Designing a minibinder against a Treponema DUF4406 domain-containing protein

Target sequence: MTIYISGKITDDKNYKEKFAKAKAKLLAQNHNVISPVDVGEYSFLTYEQFMHIDFALIDCVDAIFMLKDWQQSKGARRELQYAADFQKEIIYEDEATRESNFPIIYGHPVKKGL

Starting binder sequence: MSEKKKKLKKQIKEAEKAFKKSLKEDAEEVKELAKKNPGDAEFAKKLTERDKEHNKYRLEQAKENLEKGNLELAEAYLGNLVLNLK

Folding the sequences together gives this model.
Amino acid sequence: MTIYISGKITDDKNYKEKFAKAKAKLLAQNHNVISPVDVGEYSFLTYEQFMHIDFALIDCVDAIFMLKDWQQSKGARRELQYAADFQKEIIYEDEATRESNFPIIYGHPVKKGL
Amino acid sequence: MSEKKKKLKKQIKEAEKAFKKSLKEDAEEVKELAKKNPGDAEFAKKLTERDKEHNKYRLEQAKENLEKGNLELAEAYLGNLVLNLK
């Protein structure tokens, strides 16, 4: 599968190691991996431009991999909702955090795109 | 059980206050961004509208399930709110 890694970056001084460990684990399982940390090299981009790119990356994957701290990150929560809306497979690093996520497929219209 | 219900009532009240605050902050941020970067402002508007629809639905469901006594389900609906938290 092609998998996007989602988790807390802001205010986490160890985020590069955290994402690199998750990436290495998924690569060892013969997945293709997209990490938003790799996009972070373009430090001249705005937050809105980063979110736009991240949603486009999620459009291209089969699954999203939620790091265990995803609930502490507004961006990760937005990405989880986006992935769910477009029926991507959702994989949790910590399955215990899964129970705090409720599907939103109850017939509410979802705005598509950017 | 009664402590969980009291805690959940407080959490819903706090989430509603945070939701109203987030709506105001998001509207101001989009307005300010429109002055500097209209393309980013349009994208930010779409993002905030998605957040609003999602949060509104989950808060409605949390309140309805609390009223029905479905405390676990009410708590689950609060679990993925997209708010401007610190």

All structures and binding effects described here come from computed models of the complex, not from measurements.

1. What happens with alanine in place of the binder's Leu73 and glutamine in place of its Lys86? Prediction: the design ranks better than the start and becomes the reference, the best design so far. Leu73, in helix 3, rests against target Phe102, whereas alanine has no lasting contact, and neither residue at position 86 has one. Elsewhere, binder Arg58 gains a salt bridge to target Glu99, which may help, but neither replacement can be credited alone.

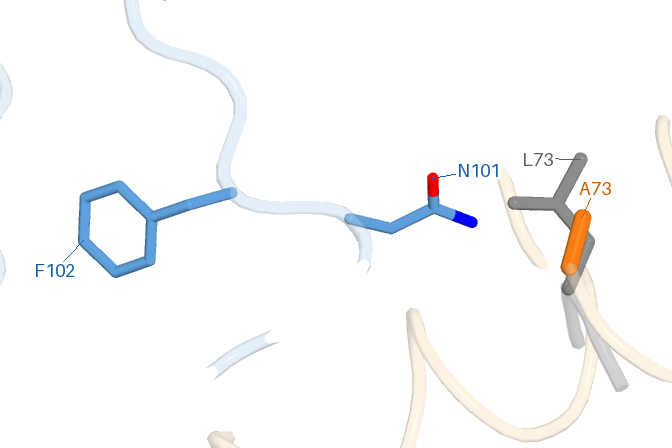
Alanine in place of Leu73 near target Asn101 and Phe102, with the old side chain gray, the new one orange and target residues blue. The close-ups each come from a single predicted structure, whose polar contacts are dashed; the text counts only contacts that most of the models share.

2. How does the binder fare with tryptophan in place of Leu47 and glutamate in place of Arg50, both in helix 2? Prediction: it ranks far worse, with no reliable bound arrangement. In the reference, Leu47 nestles against target Met51, Phe55, Arg78 and Leu114, while Arg50 forms a salt bridge with target Asp85. Tryptophan may crowd the first site, and glutamate may repel Asp85.

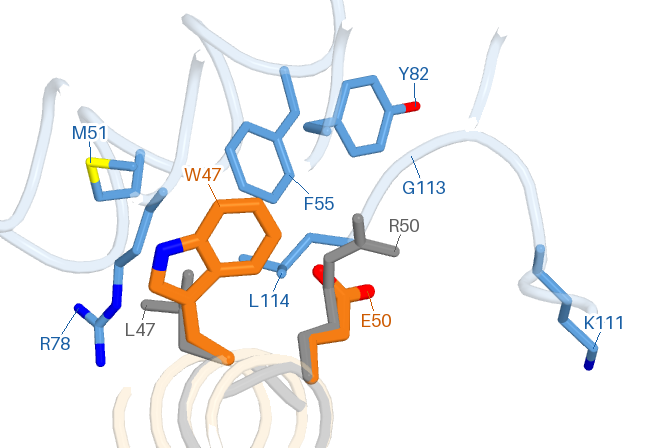
Tryptophan in place of Leu47 and glutamate in place of Arg50, laid onto the reference pose near target Met51, Phe55, Arg78 and Tyr82.

3. What about valine in place of His54 and proline in place of Ala76? Prediction: binding is weaker. Valine, in helix 2, still touches target Gln81 but cannot make histidine's hydrogen bond to it. Proline only grazes target Asn101, which alanine lies against, and may also distort helix 3.

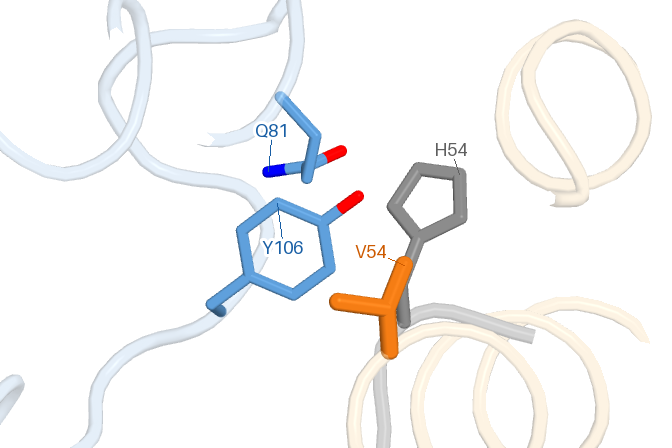
Valine in place of His54, with target Gln81 and Tyr106.

4. What is the effect of glutamine in place of Leu47? Prediction: it is strongly negative, and the model finds no convincing complex. Glutamine is close to leucine in size but polar, which suggests that the patch around target Met51 and Phe55 needs a hydrophobic partner.

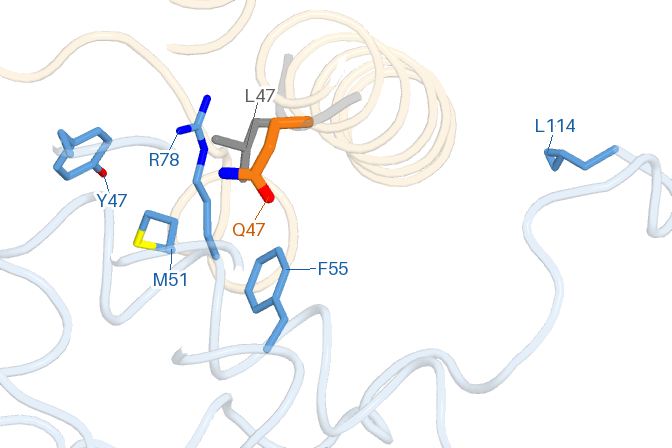
Glutamine in place of Leu47, with target Met51, Phe55, Arg78 and Leu114.

5. How does lysine in place of Phe43 fare? Prediction: the design is far less likely to bind, and its position on the target is uncertain. The helix 2 phenylalanine lies against target Glu48, Gln49, His52 and Leu114. A flexible, charged chain probably cannot substitute for that broad ring, even with an acidic residue nearby.

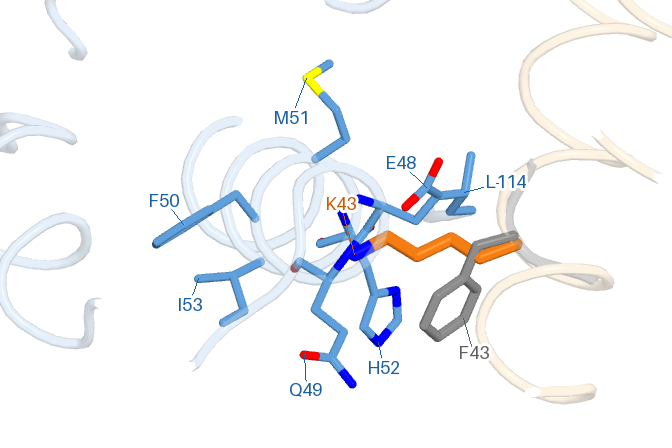
Lysine in place of Phe43, laid onto the reference pose near target Glu48, Gln49, His52 and Leu114.

6. What follows from tryptophan in place of Arg50 and glutamate in place of Asp51? Prediction: binding is stronger, and this becomes the reference. Arginine touches target Tyr82 and pairs with Asp85. As the binder shifts, tryptophan spreads across target Phe55, Arg78, Gln81, Tyr82 and Leu114 and hydrogen-bonds to Asp85. Glutamate keeps aspartate's salt bridge to target Arg78. The wider packing is a plausible cause, though the two replacements are not separated.

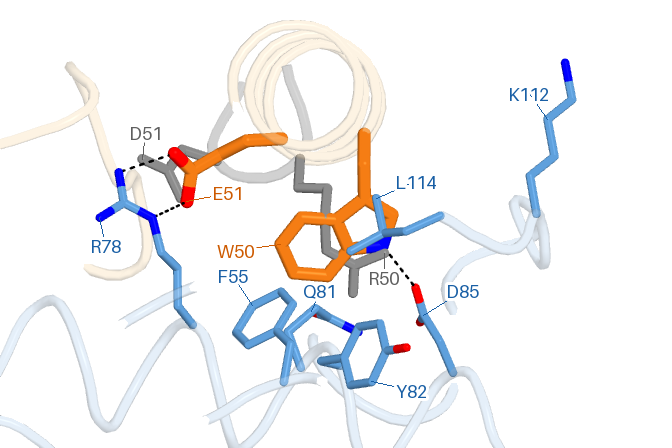
Tryptophan in place of Arg50 and glutamate in place of Asp51, with target Phe55, Arg78, Gln81, Tyr82 and Asp85.

7. What does tyrosine in place of Glu29 do? Prediction: the design ranks far better and is the new reference. The helix 1 glutamate sits close to target Glu48, pitting one negative charge against another. Tyrosine lies against Glu48 and hydrogen-bonds to it, apparently turning repulsion into attraction. Binder Asp40 also regains a hydrogen bond to target Thr46.

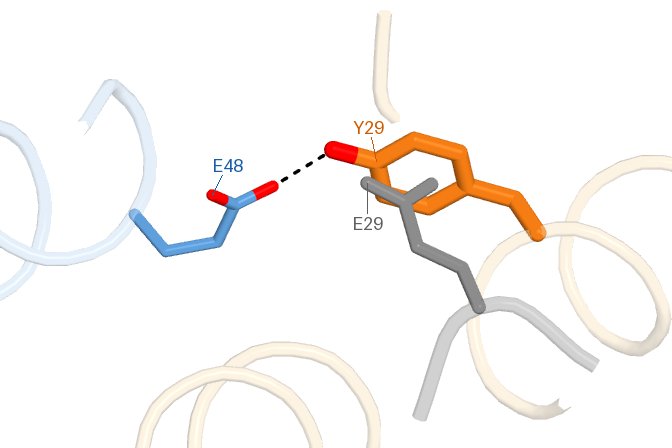
Tyrosine in place of Glu29, with target Glu48.

8. How does the design respond to glutamate in place of Asp40 and phenylalanine in place of Tyr77? Prediction: binding is much weaker. Asp40, in helix 2, hydrogen-bonds to target Thr46 and Gln49; the longer glutamate bonds to target His52 instead and remains near Glu48's like charge. In helix 3, phenylalanine still touches target Pro103 but lacks the hydroxyl that bonds to its backbone. Either loss could matter.

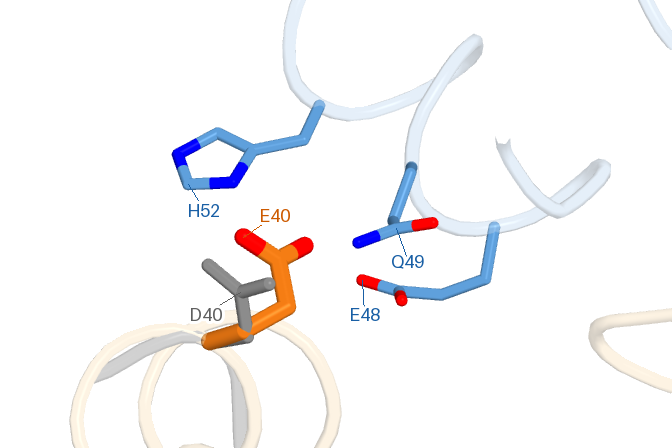
Glutamate in place of Asp40 near target Glu48, Gln49 and His52, with the old binder laid onto the new pose.

9. What comes of tryptophan in place of Asn37 and isoleucine in place of Glu53? Prediction: the design ranks far worse. The loop asparagine just brushes target Gln49, and tryptophan finds no stable partner. Position 53, in helix 2, trades contact with target Val110 for His108. Binder Asp40 loses its bond to target Thr46, but these small changes do not clearly explain so large a drop.

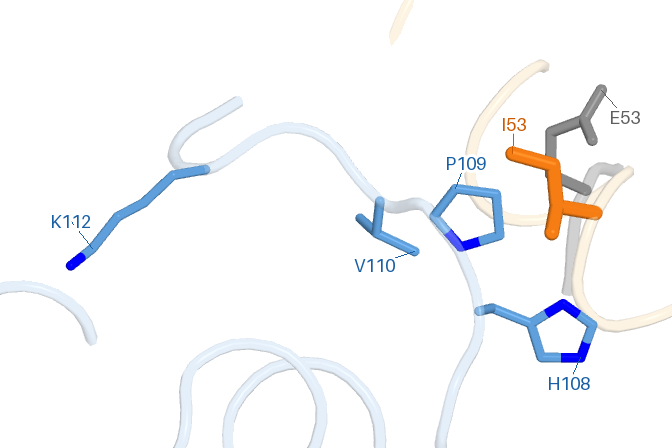
Isoleucine in place of Glu53, with target His108, Pro109, Val110 and Lys112.

10. What happens with serine in place of Phe43 and phenylalanine in place of Tyr77? Prediction: binding is far less likely, with no dependable placement of the binder. Serine is probably too small and polar to cover target Met51, His52 and Phe55 as Phe43 does. That fits trial 5, although losing Tyr77's bond to target Pro103 may contribute.

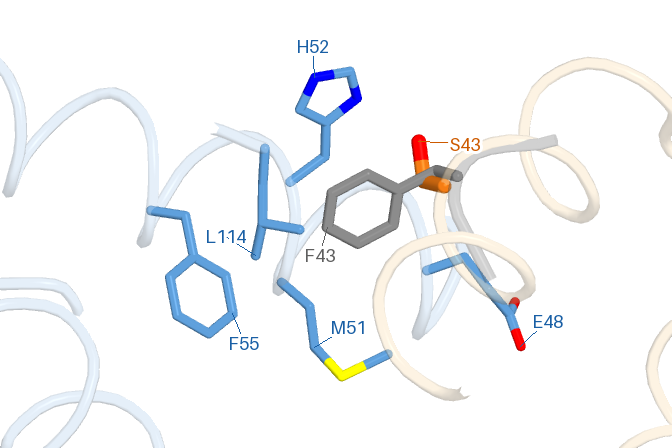
Serine in place of Phe43, laid onto the reference pose near target Met51, His52 and Phe55.

11. What about glycine in place of Tyr29 and methionine in place of Glu51? Prediction: the effect is strongly negative, and no trustworthy complex emerges. Glycine has no side chain to meet target Glu48, and uncharged methionine cannot form a salt bridge with target Arg78. The share of each is unknown.

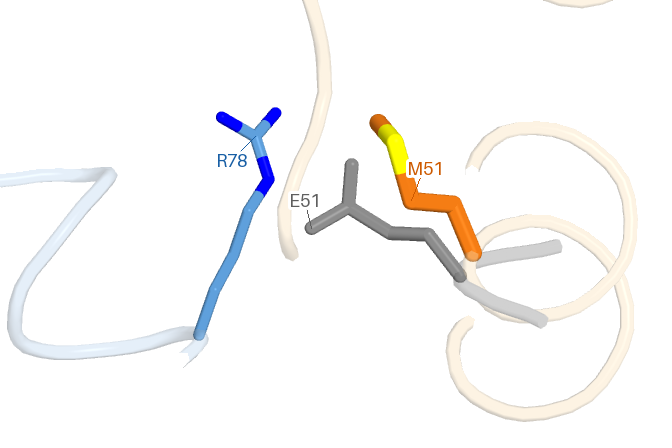
Methionine in place of Glu51, laid onto the reference pose beside target Arg78.

12. How do glutamate in place of Tyr29 and phenylalanine in place of Leu33 affect the design? Prediction: it ranks far worse. In helix 1, phenylalanine extends leucine's contact with target Glu48 to Thr46 and Gln49. Glutamate, however, gives up tyrosine's hydrogen bond and restores the like charge beside Glu48, the likelier cause given trial 7.

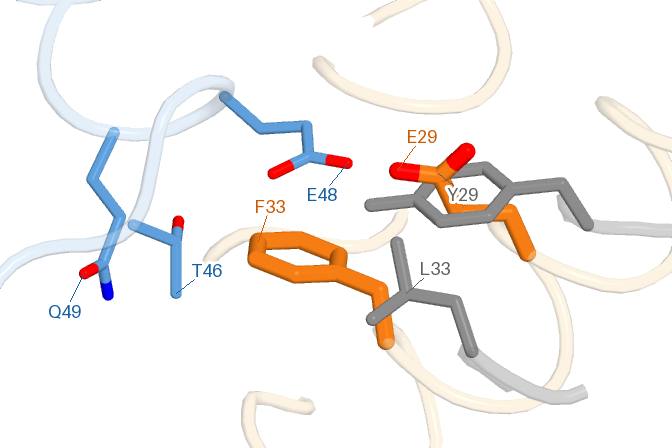
Phenylalanine in place of Leu33 and glutamate in place of Tyr29, with target Thr46, Glu48 and Gln49.

13. What is the result of arginine in place of Trp50 and lysine in place of Gln86? Prediction: binding is much weaker with these starting residues restored. Arginine forms a salt bridge with target Asp85 but lacks tryptophan's contacts with target Arg78, Gln81 and Tyr82. At the binder's tip, lysine loses the contact glutamine now makes with target Tyr47. Together with trial 6, this suggests that broad packing at position 50 outweighs a charge pair.

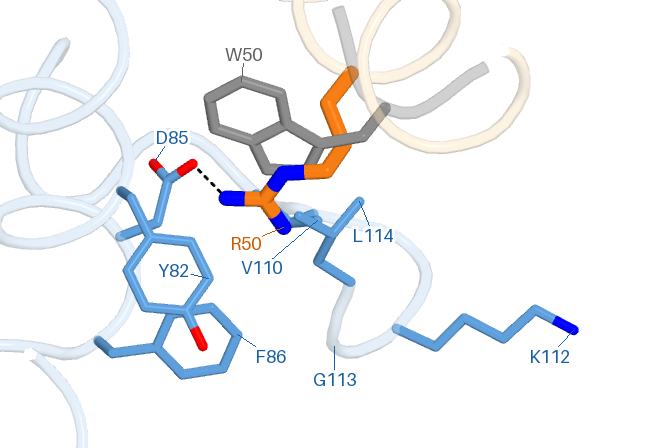
Arginine in place of Trp50, with target Tyr82, Asp85, Val110 and Leu114.

14. What do histidine in place of Tyr57 and valine in place of Leu85 bring? Prediction: the design is less likely to bind. Histidine, in helix 2, scarcely reaches target His108, on which tyrosine rests. In the binder's tail, valine keeps the backbone hydrogen bonds to target Tyr47 and Arg78 but loses leucine's contact with target Met51. Both smaller side chains seem to loosen the fit.

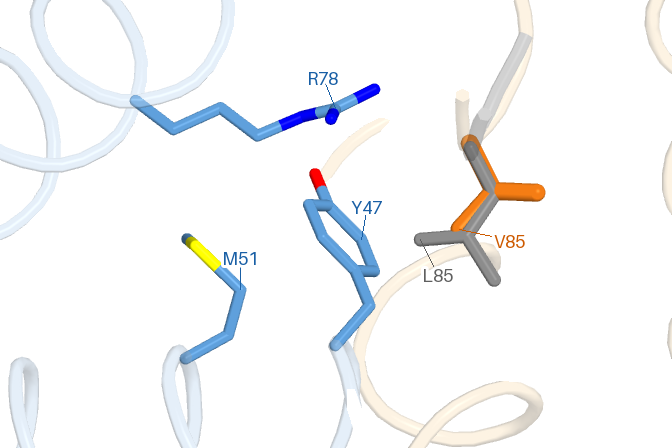
Valine in place of Leu85, with target Tyr47, Met51 and Arg78.

15. How does the binder do with leucine in place of Asp40 and phenylalanine in place of Tyr77? Prediction: it ranks far worse. Leucine removes a like charge near target Glu48, but also the hydrogen bonds to target Thr46 and Gln49. Phenylalanine again lacks the bond to target Pro103. Since it also appears in trials 8 and 10, its own cost cannot be separated from that of its companions.

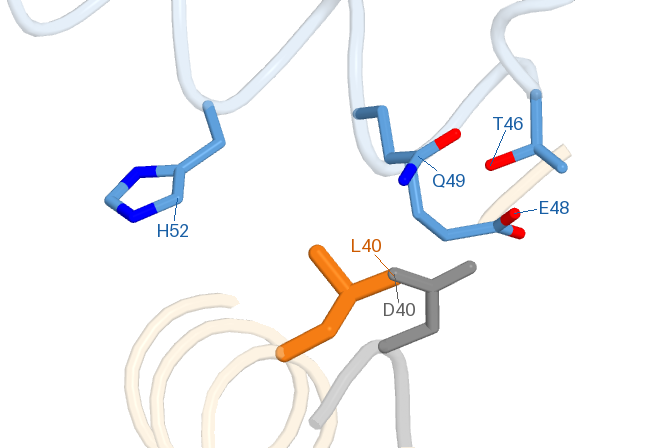
Leucine in place of Asp40, with target Thr46, Glu48, Gln49 and His52.

16. What does glutamate in place of Leu47 do? Prediction: binding is far less likely, and the model cannot place the binder with confidence. Burying a charge against target Met51 and Phe55 is probably costly. With tryptophan and glutamine also faring poorly, this site appears to need a hydrophobic side chain of moderate size.

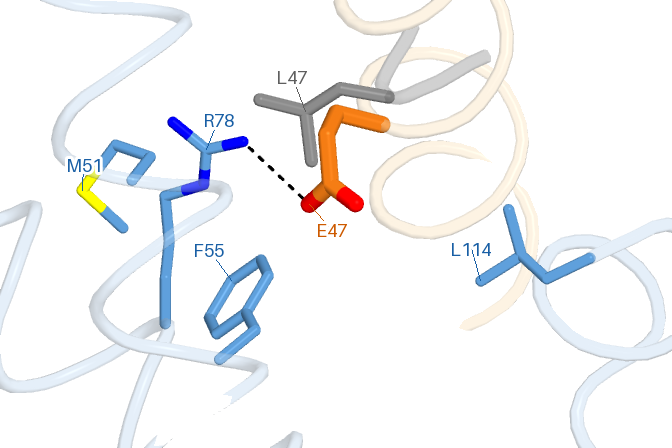
Glutamate in place of Leu47, with target Met51, Phe55, Arg78 and Leu114.

17. What is the effect of serine in place of Tyr57? Prediction: it is negative. Serine keeps contact with target His108, adds a hydrogen bond to it and touches target Ile105, while binder Phe43 loses contact with target Phe55. The contacts offer no clear explanation, though tyrosine's large ring may matter, as trial 14 also hints.

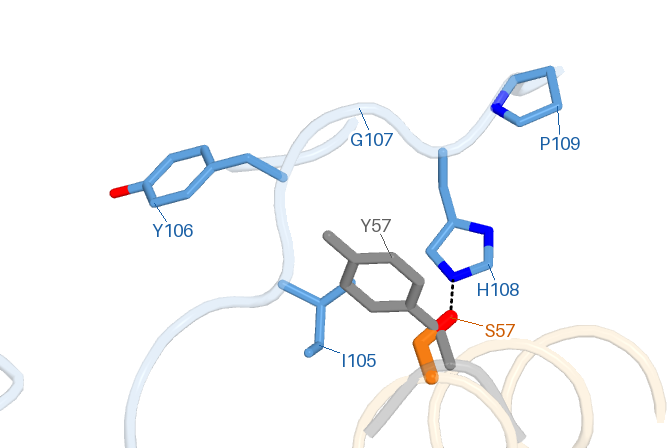
Serine in place of Tyr57, with target Ile105, Tyr106 and His108.

18. What follows from phenylalanine in place of Lys46 and valine in place of Asn80? Prediction: binding is much weaker. Lysine, in helix 2, only skims target Leu114, whereas phenylalanine meets target Phe55 and Tyr82. But position 80, in helix 3, loses its backbone hydrogen bond to target Arg77 and its contact with Ile104, and binder Asp40 loses its bond to target Thr46. These losses may outweigh the added packing.

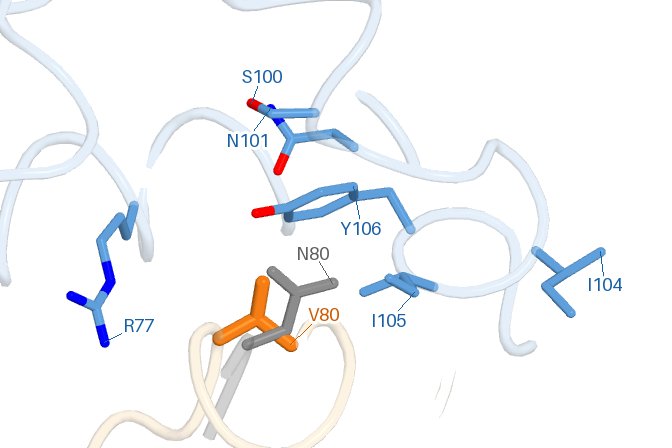
Valine in place of Asn80, with target Arg77, Asn101 and Ile104.

The best design overall is the reference from trial 7, which carries Tyr29, Trp50, Glu51, Ala73 and Gln86. It ranks far better than the start, and its modelled interface is confident.

Final binder sequence: MSEKKKKLKKQIKEAEKAFKKSLKEDAEYVKELAKKNPGDAEFAKKLTEWEKEHNKYRLEQAKENLEKGNLEAAEAYLGNLVLNLQ

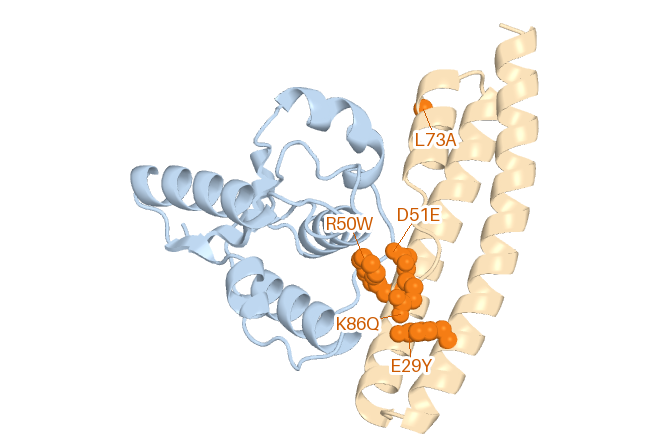
The whole final complex, with the target pale blue, the binder pale orange and side chains that differ from the start as orange spheres.

Against this target, the predictions favor a hydrophobic core on binder helix 2: Phe43 and Leu47 over target Met51 and Phe55, and Trp50 across target Arg78, Gln81 and Tyr82. Around it, they favor tyrosine at position 29 facing target Glu48, an acidic side chain at 51 for target Arg78, and tyrosine at 57 against target His108. Evidence from paired replacements more tentatively supports keeping the hydrogen bonds of binder Asp40, His54, Tyr77 and Asn80, along with Leu85 in a tail whose backbone bonds to target Tyr47, Lys74, Arg77 and Arg78. The predictions argue against polar or charged side chains at binder positions 43 and 47, a negative charge at 29 and smaller residues at 57.